# Substitutions in a minibinder against a blue copper domain protein

The target was the blue (type 1) copper domain-containing protein from Thermoleophilaceae bacterium.

Target sequence: MRWLLPALCVPIAALAGCGSDDEAPTRTVRVGAGQPVRVVGSEYAFDPGRIVVAGGAAGLRITLDNQGDLAHNITVFDGDAEIGGLSSFPGGEQRTTTVRVKPGRYRFVCTVADHEELGMEGELEVRR

Starting binder sequence: QSVQYYVKKYKKYIKTPEEAQTELDGLEKFLKKLKKQKGSKKAKKLAKVVEAQIQALKEMLAA

This is the structural model for those sequences.
């Protein structure tokens, strides 16, 4: 009993740190002009969920690595306009596409069924 | 999300019975994984969604 430090179990910290976050904080990846980006897809998320491209890349190479069980794609939108992406493909495979982008903010989503609504979405920012 | 809703969504990009069967096989495999997650509120919600998606693809294959 002499070496028992009373561990103050702070229930508030335990609740905050319970790992009940089924959705991990969105990971941001930053790449330079001309550098490719790899995105992992699963049910129902992209990782990273946020991509920042420096240098105003005109052609952004994107590889979607589908590590899920379901078919997924990645489709890039400028507002309501689809500007590029991949057709859907089975889990366990990967595909690469090049999307022409200008400085601005874009969304990337999986357009299979309702995967976007289930969380399969991300942001793409292209800086000057 | 009704079965008819998913029929409309799938018809936008599934063009062959083979594509529909591939999606169905993946959904059935995923549903089994969800049902193994006892006590998961998220897994229970997703299982209902996946069951509707499975039914939609079965109807498309039956047509």
């Amino acid at each position: 009993m002499r070496w028992l430090l009373p561990a103050l179990c702070v229930p508030i910290a335990a609740l905050a740190g319970c790992g009940s976050d089924d959705e991990a904080p969105t990971r941001t990846v930053r790449v330079g002009a001309g550098q490719p980006v790899r995105v992992v897809g699963s049910e129902y998320a992209f990782d990273p969920g946020r991509i920042v491209v420096a240098g105003g890349a005109a052609g952004l190479r994107i590889t979607l690595d589908n590590q899920g069980d379901l078919a997924h794609n990645i489709t890039v939108f400028d507002g309501d306009a689809e500007i590029g992406g991949l057709s859907s493909f089975p889990g366990g495979e990967q595909r690469t596409t090049t999307v022409r982008v200008k400085p601005g903010r874009y969304r990337f989503v999986c357009t299979v069924a309702d995967h976007e609504e289930l969380g399969m979405e991300g942001e793409l920012e292209v800086r000057r | 999300q009704s079965v008819q809703y998913y029929v409309k969504k799938y018809k936008k990009y599934i063009k062959t019975p083979e594509e529909a069967q591939t999606e169905l096989d993946g959904l059935e495999k995923f549903l089994k994984k969800l049902k193994k997650q006892k006590g998961s509120k998220k897994a229970k919600k997703l299982a209902k969604v996946v069951e509707a998606q499975i039914q939609a693809l079965k109807e498309m294959l039956a047509a």

All structures and binding changes here were computed predictions, not measurements.

## Round 1: p.Tyr13Lys

Tyr13, in the binder's first helix, rested against target Val112 and hydrogen-bonded to the Ala113 backbone. With p.Tyr13Lys on the binder, predicted binding was about level with the starting design, which remained the current lead. The lysine only grazed target Thr111, and binder Phe30 lost contact with target Leu70. The tyrosine ring therefore appeared dispensable.

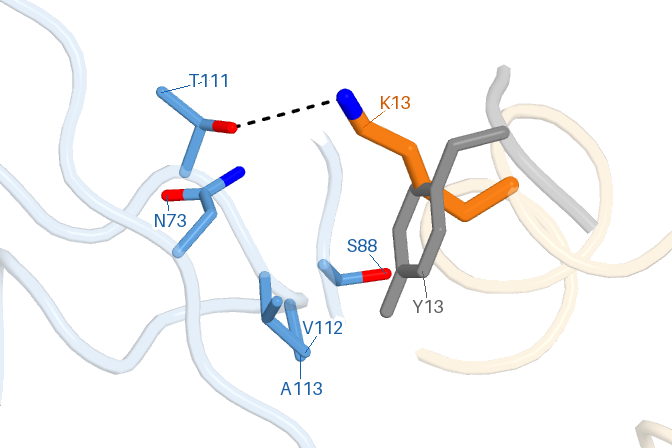
Binder p.Tyr13Lys near target Thr111, Val112 and Ala113, with the old side chain gray, the new one orange and target residues blue. The close-ups each come from a single predicted structure, whose polar contacts are dashed; the text goes by what most predictions agree on, which may be fewer bonds.

## Round 2: p.Gly26Glu and p.Lys33Arg

In the binder's second helix, Gly26 brushed target Asp69 and Leu70, while Lys33 lay against Asp69 in a salt bridge. Due to p.Gly26Glu and p.Lys33Arg, the modelled interaction was undermined, and both were dropped. The variant could not be placed reliably on the target. A new carboxylate near Asp69 may have been repelled, though neither substitution was tested alone.

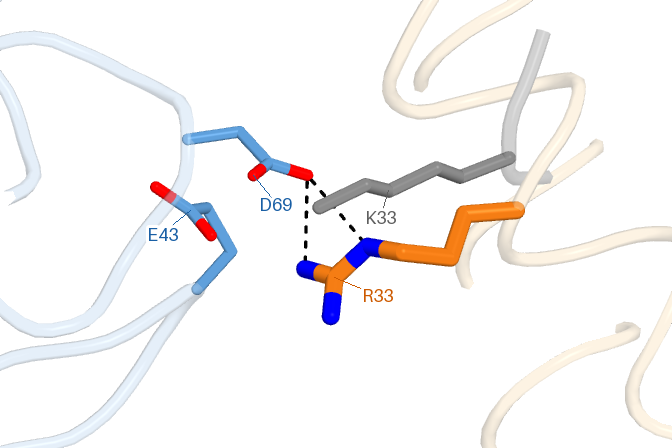
Binder p.Lys33Arg with target Glu43 and Asp69.

## Round 3: p.Leu27Phe and p.Phe30Leu

Also in the second helix, Leu27 contacted target Leu70, and Phe30 spanned target Glu43, Tyr44 and Leu70. The mutant with these side chains exchanged was expected to bind less avidly than the current lead and was discarded. No dependable binding geometry emerged. Since the exchange preserved composition, the placement of hydrophobic bulk probably mattered here.

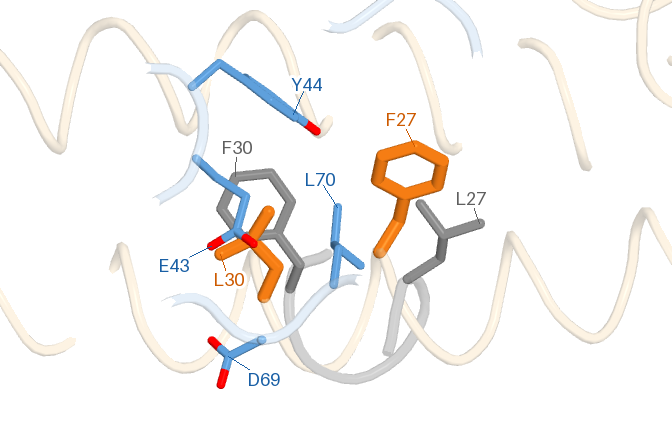
Binder p.Leu27Phe and p.Phe30Leu with target Glu43, Tyr44, Asp69 and Leu70.

## Round 4: p.Lys9Arg

Lys9, in the first helix, leaned on target Ala113. Here p.Lys9Arg was evaluated alone, and the result was predicted to be a tighter binder, becoming the current lead.

Arg9 kept the Ala113 contact and added a hydrogen bond to its backbone, while binder Tyr13 lost its own bond there. Binder Glu23 also gained a hydrogen bond to the backbone of target Ala71. Arginine's longer reach and multiple hydrogen-bond donors plausibly suited the exposed backbone of the target loop.

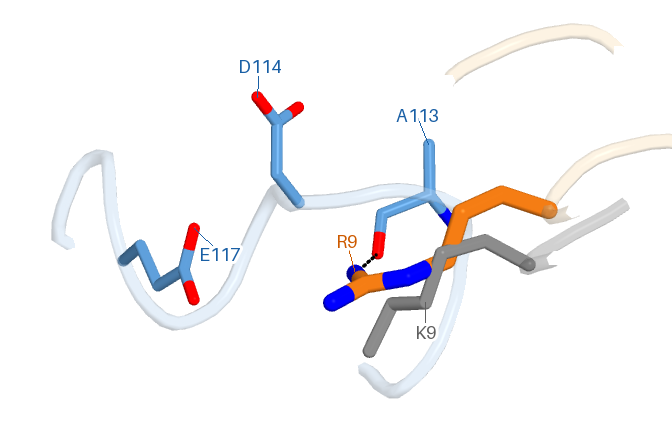
Binder p.Lys9Arg with target Ala113, Asp114 and Glu117.

## Round 5: p.Gln1Asn and p.Gly26Tyr

The binder's N-terminal Gln1 made marginal contact with target Asp114, as Gly26 did with target Asp69 and Leu70. Against the current lead, the double variant lost on predicted affinity and was set aside.

Asn1 made no lasting contact, whereas Tyr26 lay on Asp69 and Leu70 and hydrogen-bonded to Asp69. The binder shifted, and despite some gains elsewhere, its Tyr6 and Glu23 lost their hydrogen bonds to target Asp114 and Ala71, and its Leu27 left Leu70. Together with round 2, this hinted at little room for a large residue at position 26.

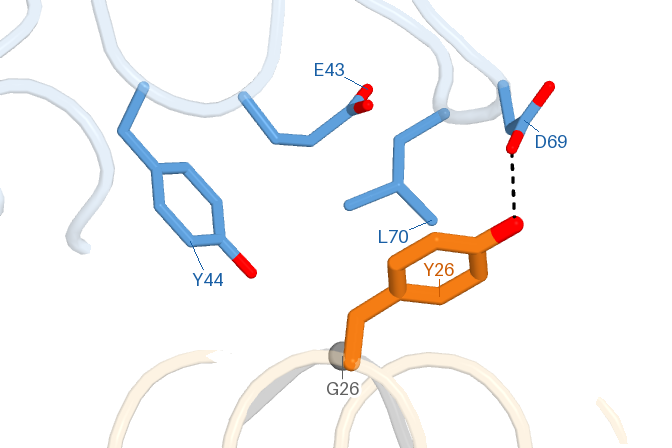
Binder p.Gly26Tyr with target Asp69 and Leu70, the old binder superposed on the new pose.

## Round 6: p.Ile14Phe and p.Val49Ile

Neither Ile14, in the loop after the binder's first helix, nor Val49, in its third helix, touched the target consistently. With p.Ile14Phe and p.Val49Ile on the binder, predicted binding rose sharply, and both entered the current lead.

Phe14 reached target Ala71, and Ile49 just met target Leu118. The larger nonpolar side chains probably extended the buried surface while leaving existing contacts intact. Their separate contributions were not resolved.

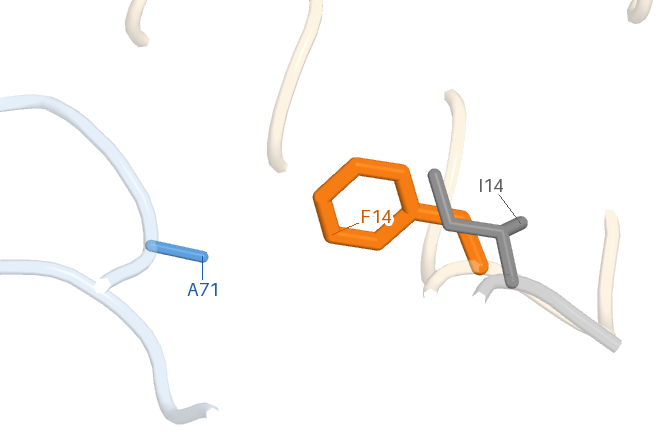
Binder p.Ile14Phe with target Ala71.

## Round 7: p.Lys33Gly and p.Gln53Phe

Binder Lys33 formed a salt bridge with target Asp69, and Gln53, in the third helix, skimmed target Tyr44, Asp114 and Leu118. Due to the two substitutions, the modelled interaction was severely undermined, and neither was kept.

Gly33 lost the bridge, while Phe53 settled against Asp114 and Leu118. The binder moved, separating its Tyr5 and Tyr6 from their contacts at target Ala113 and Asp114. The missing charge, glycine's poor helix propensity or the bulky ring could each have contributed.

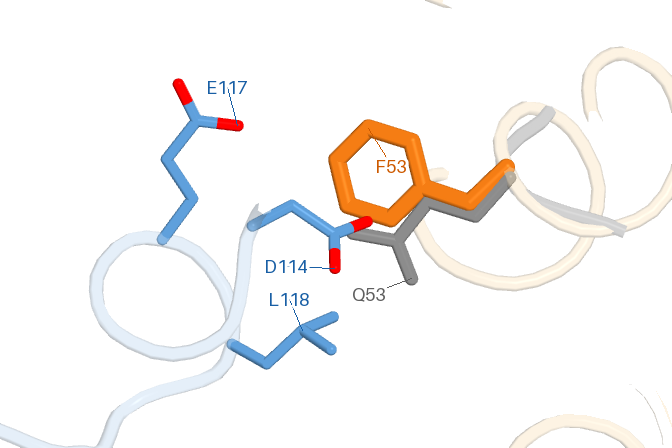
Binder p.Gln53Phe with target Asp114, Glu117 and Leu118, the old binder superposed on the new pose.

## Round 8: p.Phe30Arg and p.Ile49Val

Binder Phe30 sat against target Glu43 and Tyr44, and Ile49 lightly touched target Leu118. The double mutant was expected to bind less avidly than the current lead, which was retained.

Arg30 formed a salt bridge with Glu43 and contacted target Asp69 and Leu70, but left Tyr44. Val49 had no stable contact. In a shifted pose, binder Arg9 gained bridges to target Asp114 and Glu117, while binder Tyr6 lost its bond to Asp114. The added charge pairs apparently did not compensate for the disrupted fit.

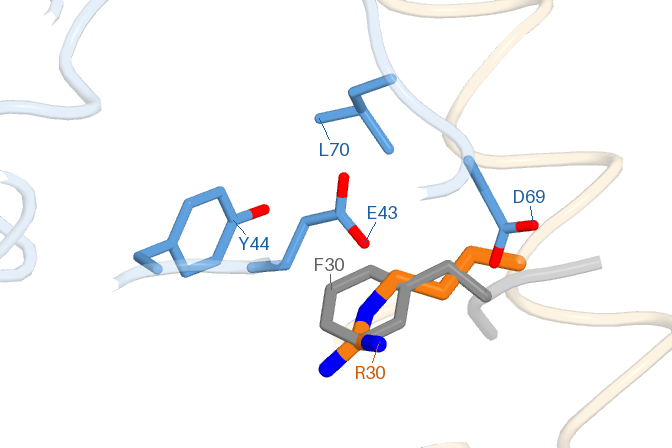
Binder p.Phe30Arg with target Glu43, Tyr44, Asp69 and Leu70.

## Round 9: p.Glu23Tyr

Glu23, in the binder's second helix, lay against target Leu70 and Ala71 and hydrogen-bonded to the Ala71 backbone. When p.Glu23Tyr was evaluated, the result was a far looser binder in the prediction, and it was rejected.

Tyr23 kept Leu70 but bonded to target His115 instead. The binder was displaced, and its Tyr5 and Tyr6 again lost their hold on target Asp114. The glutamate's backbone bond likely helped fix the orientation of the whole binder.

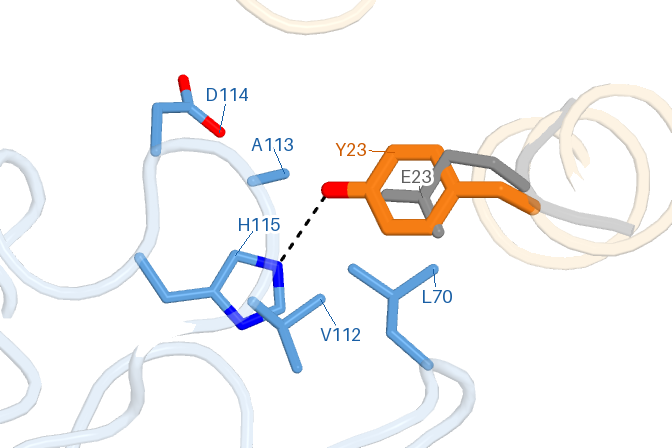
Binder p.Glu23Tyr with target Leu70, Asp114 and His115, the old binder superposed on the new pose.

## Round 10: p.Tyr13Thr and p.Lys29Tyr

Binder Tyr13 now contacted target Thr111 and Val112, hydrogen-bonding to both the backbone and side chain of Thr111. Lys29, in the second helix, rested on target Asp69. Against the current lead, the double variant won on predicted affinity and replaced it.

Thr13 only brushed target Ser88 and Val112, Tyr29 stayed on Asp69, and binder Gln53 regained a hydrogen bond to target Asp114. A smaller residue 13 or a broader residue 29 may have improved the seating, but the contacts did not clearly explain the gain.

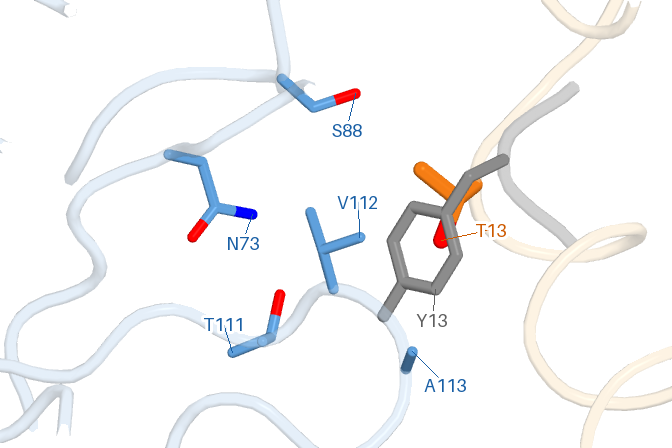
Binder p.Tyr13Thr with target Ser88, Thr111 and Val112.

## Round 11: p.Leu27Phe

Binder Leu27 still lay against target Leu70. With p.Leu27Phe alone on the binder, predicted binding fell steeply, so leucine stayed. No reliable pose was found, as in round 3. This time the substitution was isolated, suggesting that a rigid aromatic ring did not fit the space that leucine occupied.

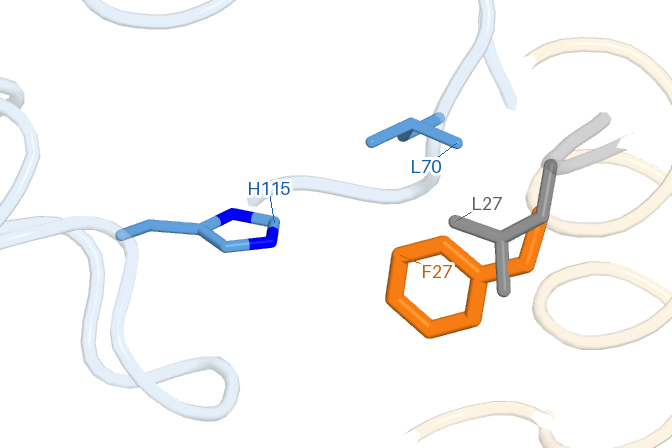
Binder p.Leu27Phe with target Leu70 and His115.

## Round 12: p.Phe30Tyr

Binder Phe30 covered target Glu43, Tyr44 and Leu70. Under p.Phe30Tyr, the modelled interaction was essentially undisturbed, and the current lead kept phenylalanine. Tyr30 touched the same residues. Alongside the leucine and arginine variants, each of which carried a second substitution, this suggested that the ring mattered and the hydroxyl added little.

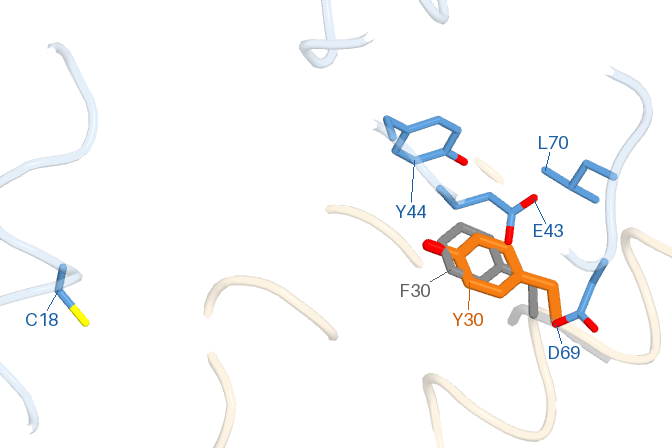
Binder p.Phe30Tyr with target Glu43, Tyr44 and Leu70.

## Round 13: p.Phe14Gln and p.Glu23Lys

Binder Phe14 and Glu23 both contacted target Ala71, with Glu23 also bonding to its backbone and touching Leu70. The double mutant was expected to bind far less avidly than the current lead and was dropped.

Its position on the target was uncertain. Glutamine removed a nonpolar ring, and lysine's side chain could not accept a hydrogen bond as glutamate's could, so either may have loosened the hold on Ala71.

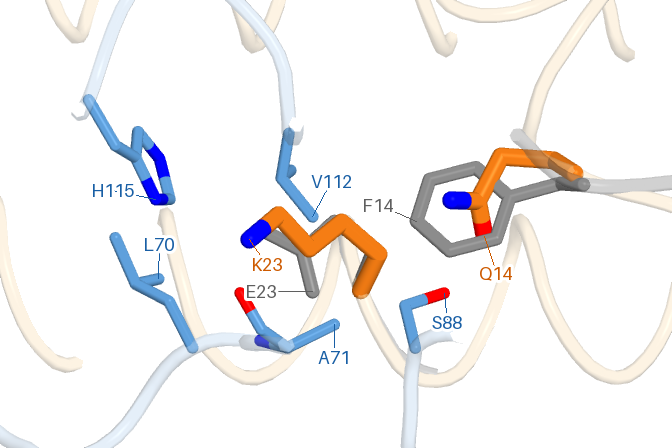
Binder p.Phe14Gln and p.Glu23Lys with target Leu70 and Ala71, the variant superposed on the earlier design's pose.

## Round 14: p.Tyr5Asp

Tyr5, in the first helix, only skimmed target Ala113 and Asp114. Evaluating p.Tyr5Asp gave a binder predicted to be about as tight as the current lead, which stood. Asp5 made no persistent contact, and binder Tyr6 lost its packing against Ala113. Position 5 was probably peripheral enough to tolerate a negative charge.

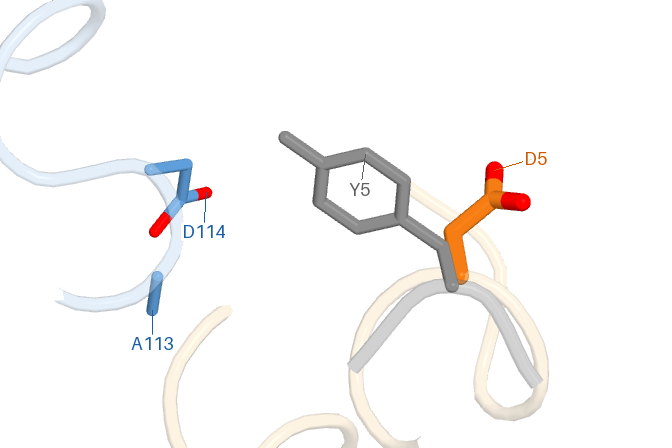
Binder p.Tyr5Asp with target Ala113 and Asp114.

## Round 15: p.Lys33Arg and p.Leu46Arg

Binder Lys33 paired with target Asp69, and Leu46, in the third helix, lay against target Tyr44. Against the current lead, the double-arginine variant lost heavily on predicted affinity and was discarded.

No trustworthy pose emerged. A charge at the nonpolar Tyr44 contact may have been costly, but p.Lys33Arg also featured in the decline in round 2, so either could have been responsible.

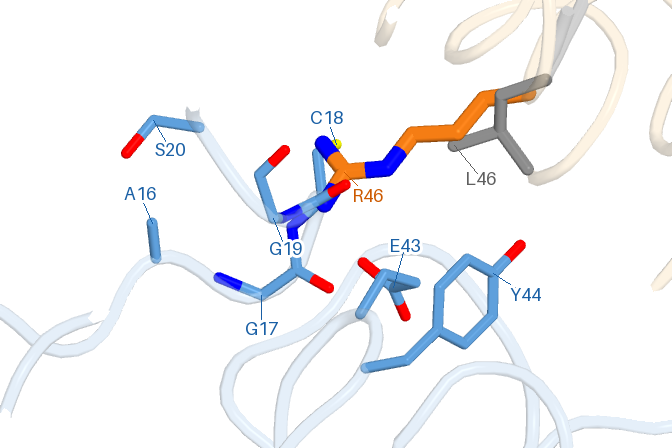
Binder p.Leu46Arg with target Glu43 and Tyr44, the variant superposed on the earlier design's pose.

## Round 16: p.Arg9Lys and p.Leu46Gln

Binder Arg9 rested on target Ala113 and hydrogen-bonded to the Thr111 and Ala113 backbones, while Leu46 contacted target Tyr44. With both substitutions on the binder, predicted binding was far down, and neither was adopted.

The complex could not be modelled with confidence. Lysine reversed the favorable change of round 4, and glutamine made a hydrophobic contact polar, so both plausibly contributed.

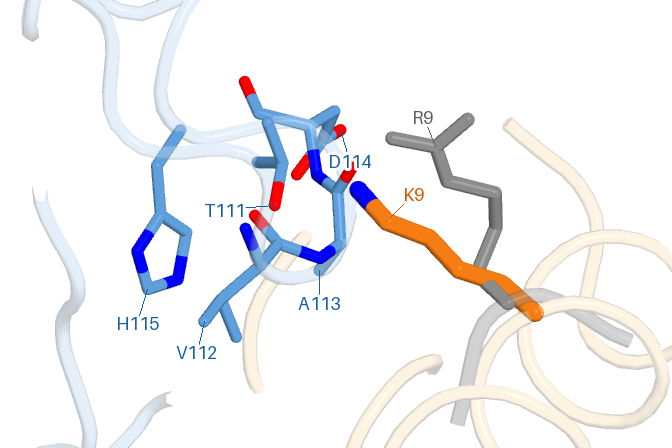
Binder p.Arg9Lys with target Thr111, Val112 and Ala113, the variant superposed on the earlier design's pose.

## Round 17: p.Thr22Ile and p.Glu23Val

In the binder's second helix, Thr22 touched target Pro90, and Glu23 held target Leu70 and Ala71, including the backbone bond. Due to the two substitutions, the modelled interaction was undermined, and the current lead was kept.

Ile22 contacted target Phe89 and Pro90, and Val23 contacted target Ala71 and Val112 without a hydrogen bond. The binder shifted, pulling its Phe14 off Ala71 and its Phe30 off target Glu43 and Tyr44. As with tyrosine and lysine at position 23, losing the glutamate anchor was a likely cause, although it was not isolated here.

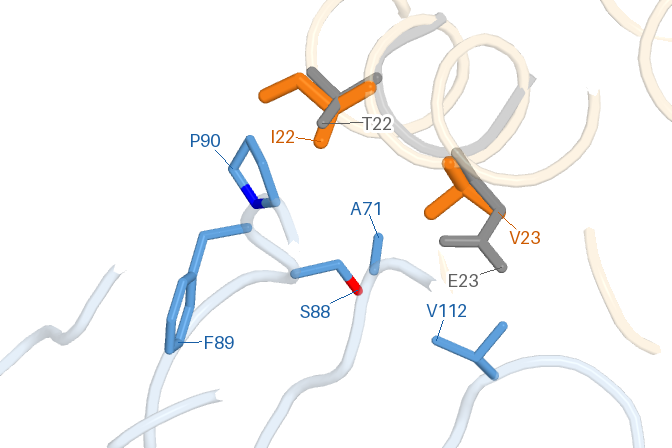
Binder p.Thr22Ile and p.Glu23Val with target Ala71, Phe89, Pro90 and Val112, the old binder superposed on the new pose.

## The final design and what the predictions favored

The best design came from round 10 and carried p.Lys9Arg, p.Tyr13Thr, p.Ile14Phe, p.Lys29Tyr and p.Val49Ile. It was predicted to bind far better than the starting design, with a confidently modelled interface.

Final binder sequence: QSVQYYVKRYKKTFKTPEEAQTELDGLEYFLKKLKKQKGSKKAKKLAKIVEAQIQALKEMLAA

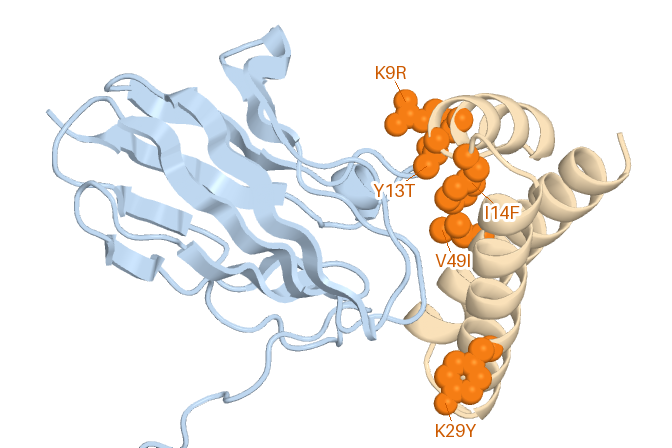
The final complex, with the target pale blue, the binder pale orange and side chains that differ from the start as orange spheres.

At the target's Asp69 to Ala71 loop, the predictions favored a binder with glutamate at 23 to bond to the backbone and leucine at 27 against Leu70. Phenylalanine at 14 and tyrosine at 29 also met this loop, though each arrived as half of a favorable pair, and lysine at 33 supplied a salt bridge. Around target Tyr44, the preference appeared to be for an aromatic ring at binder position 30 and a nonpolar residue such as leucine at 46.

Along the target's Thr111 to Asp114 loop, arginine was favored over lysine at binder position 9, with binder Tyr6 and Gln53 hydrogen-bonding to Asp114. Binder positions 5 and 13 were more forgiving.

The predictions argued most directly against replacing binder Glu23 or placing phenylalanine at 27. Paired substitutions also cautioned against bulk at 26 or 53, polar residues at 46, and replacing Lys33. New contacts were no guarantee of improvement, since every variant that moved the binder into a different pose was predicted to bind more weakly.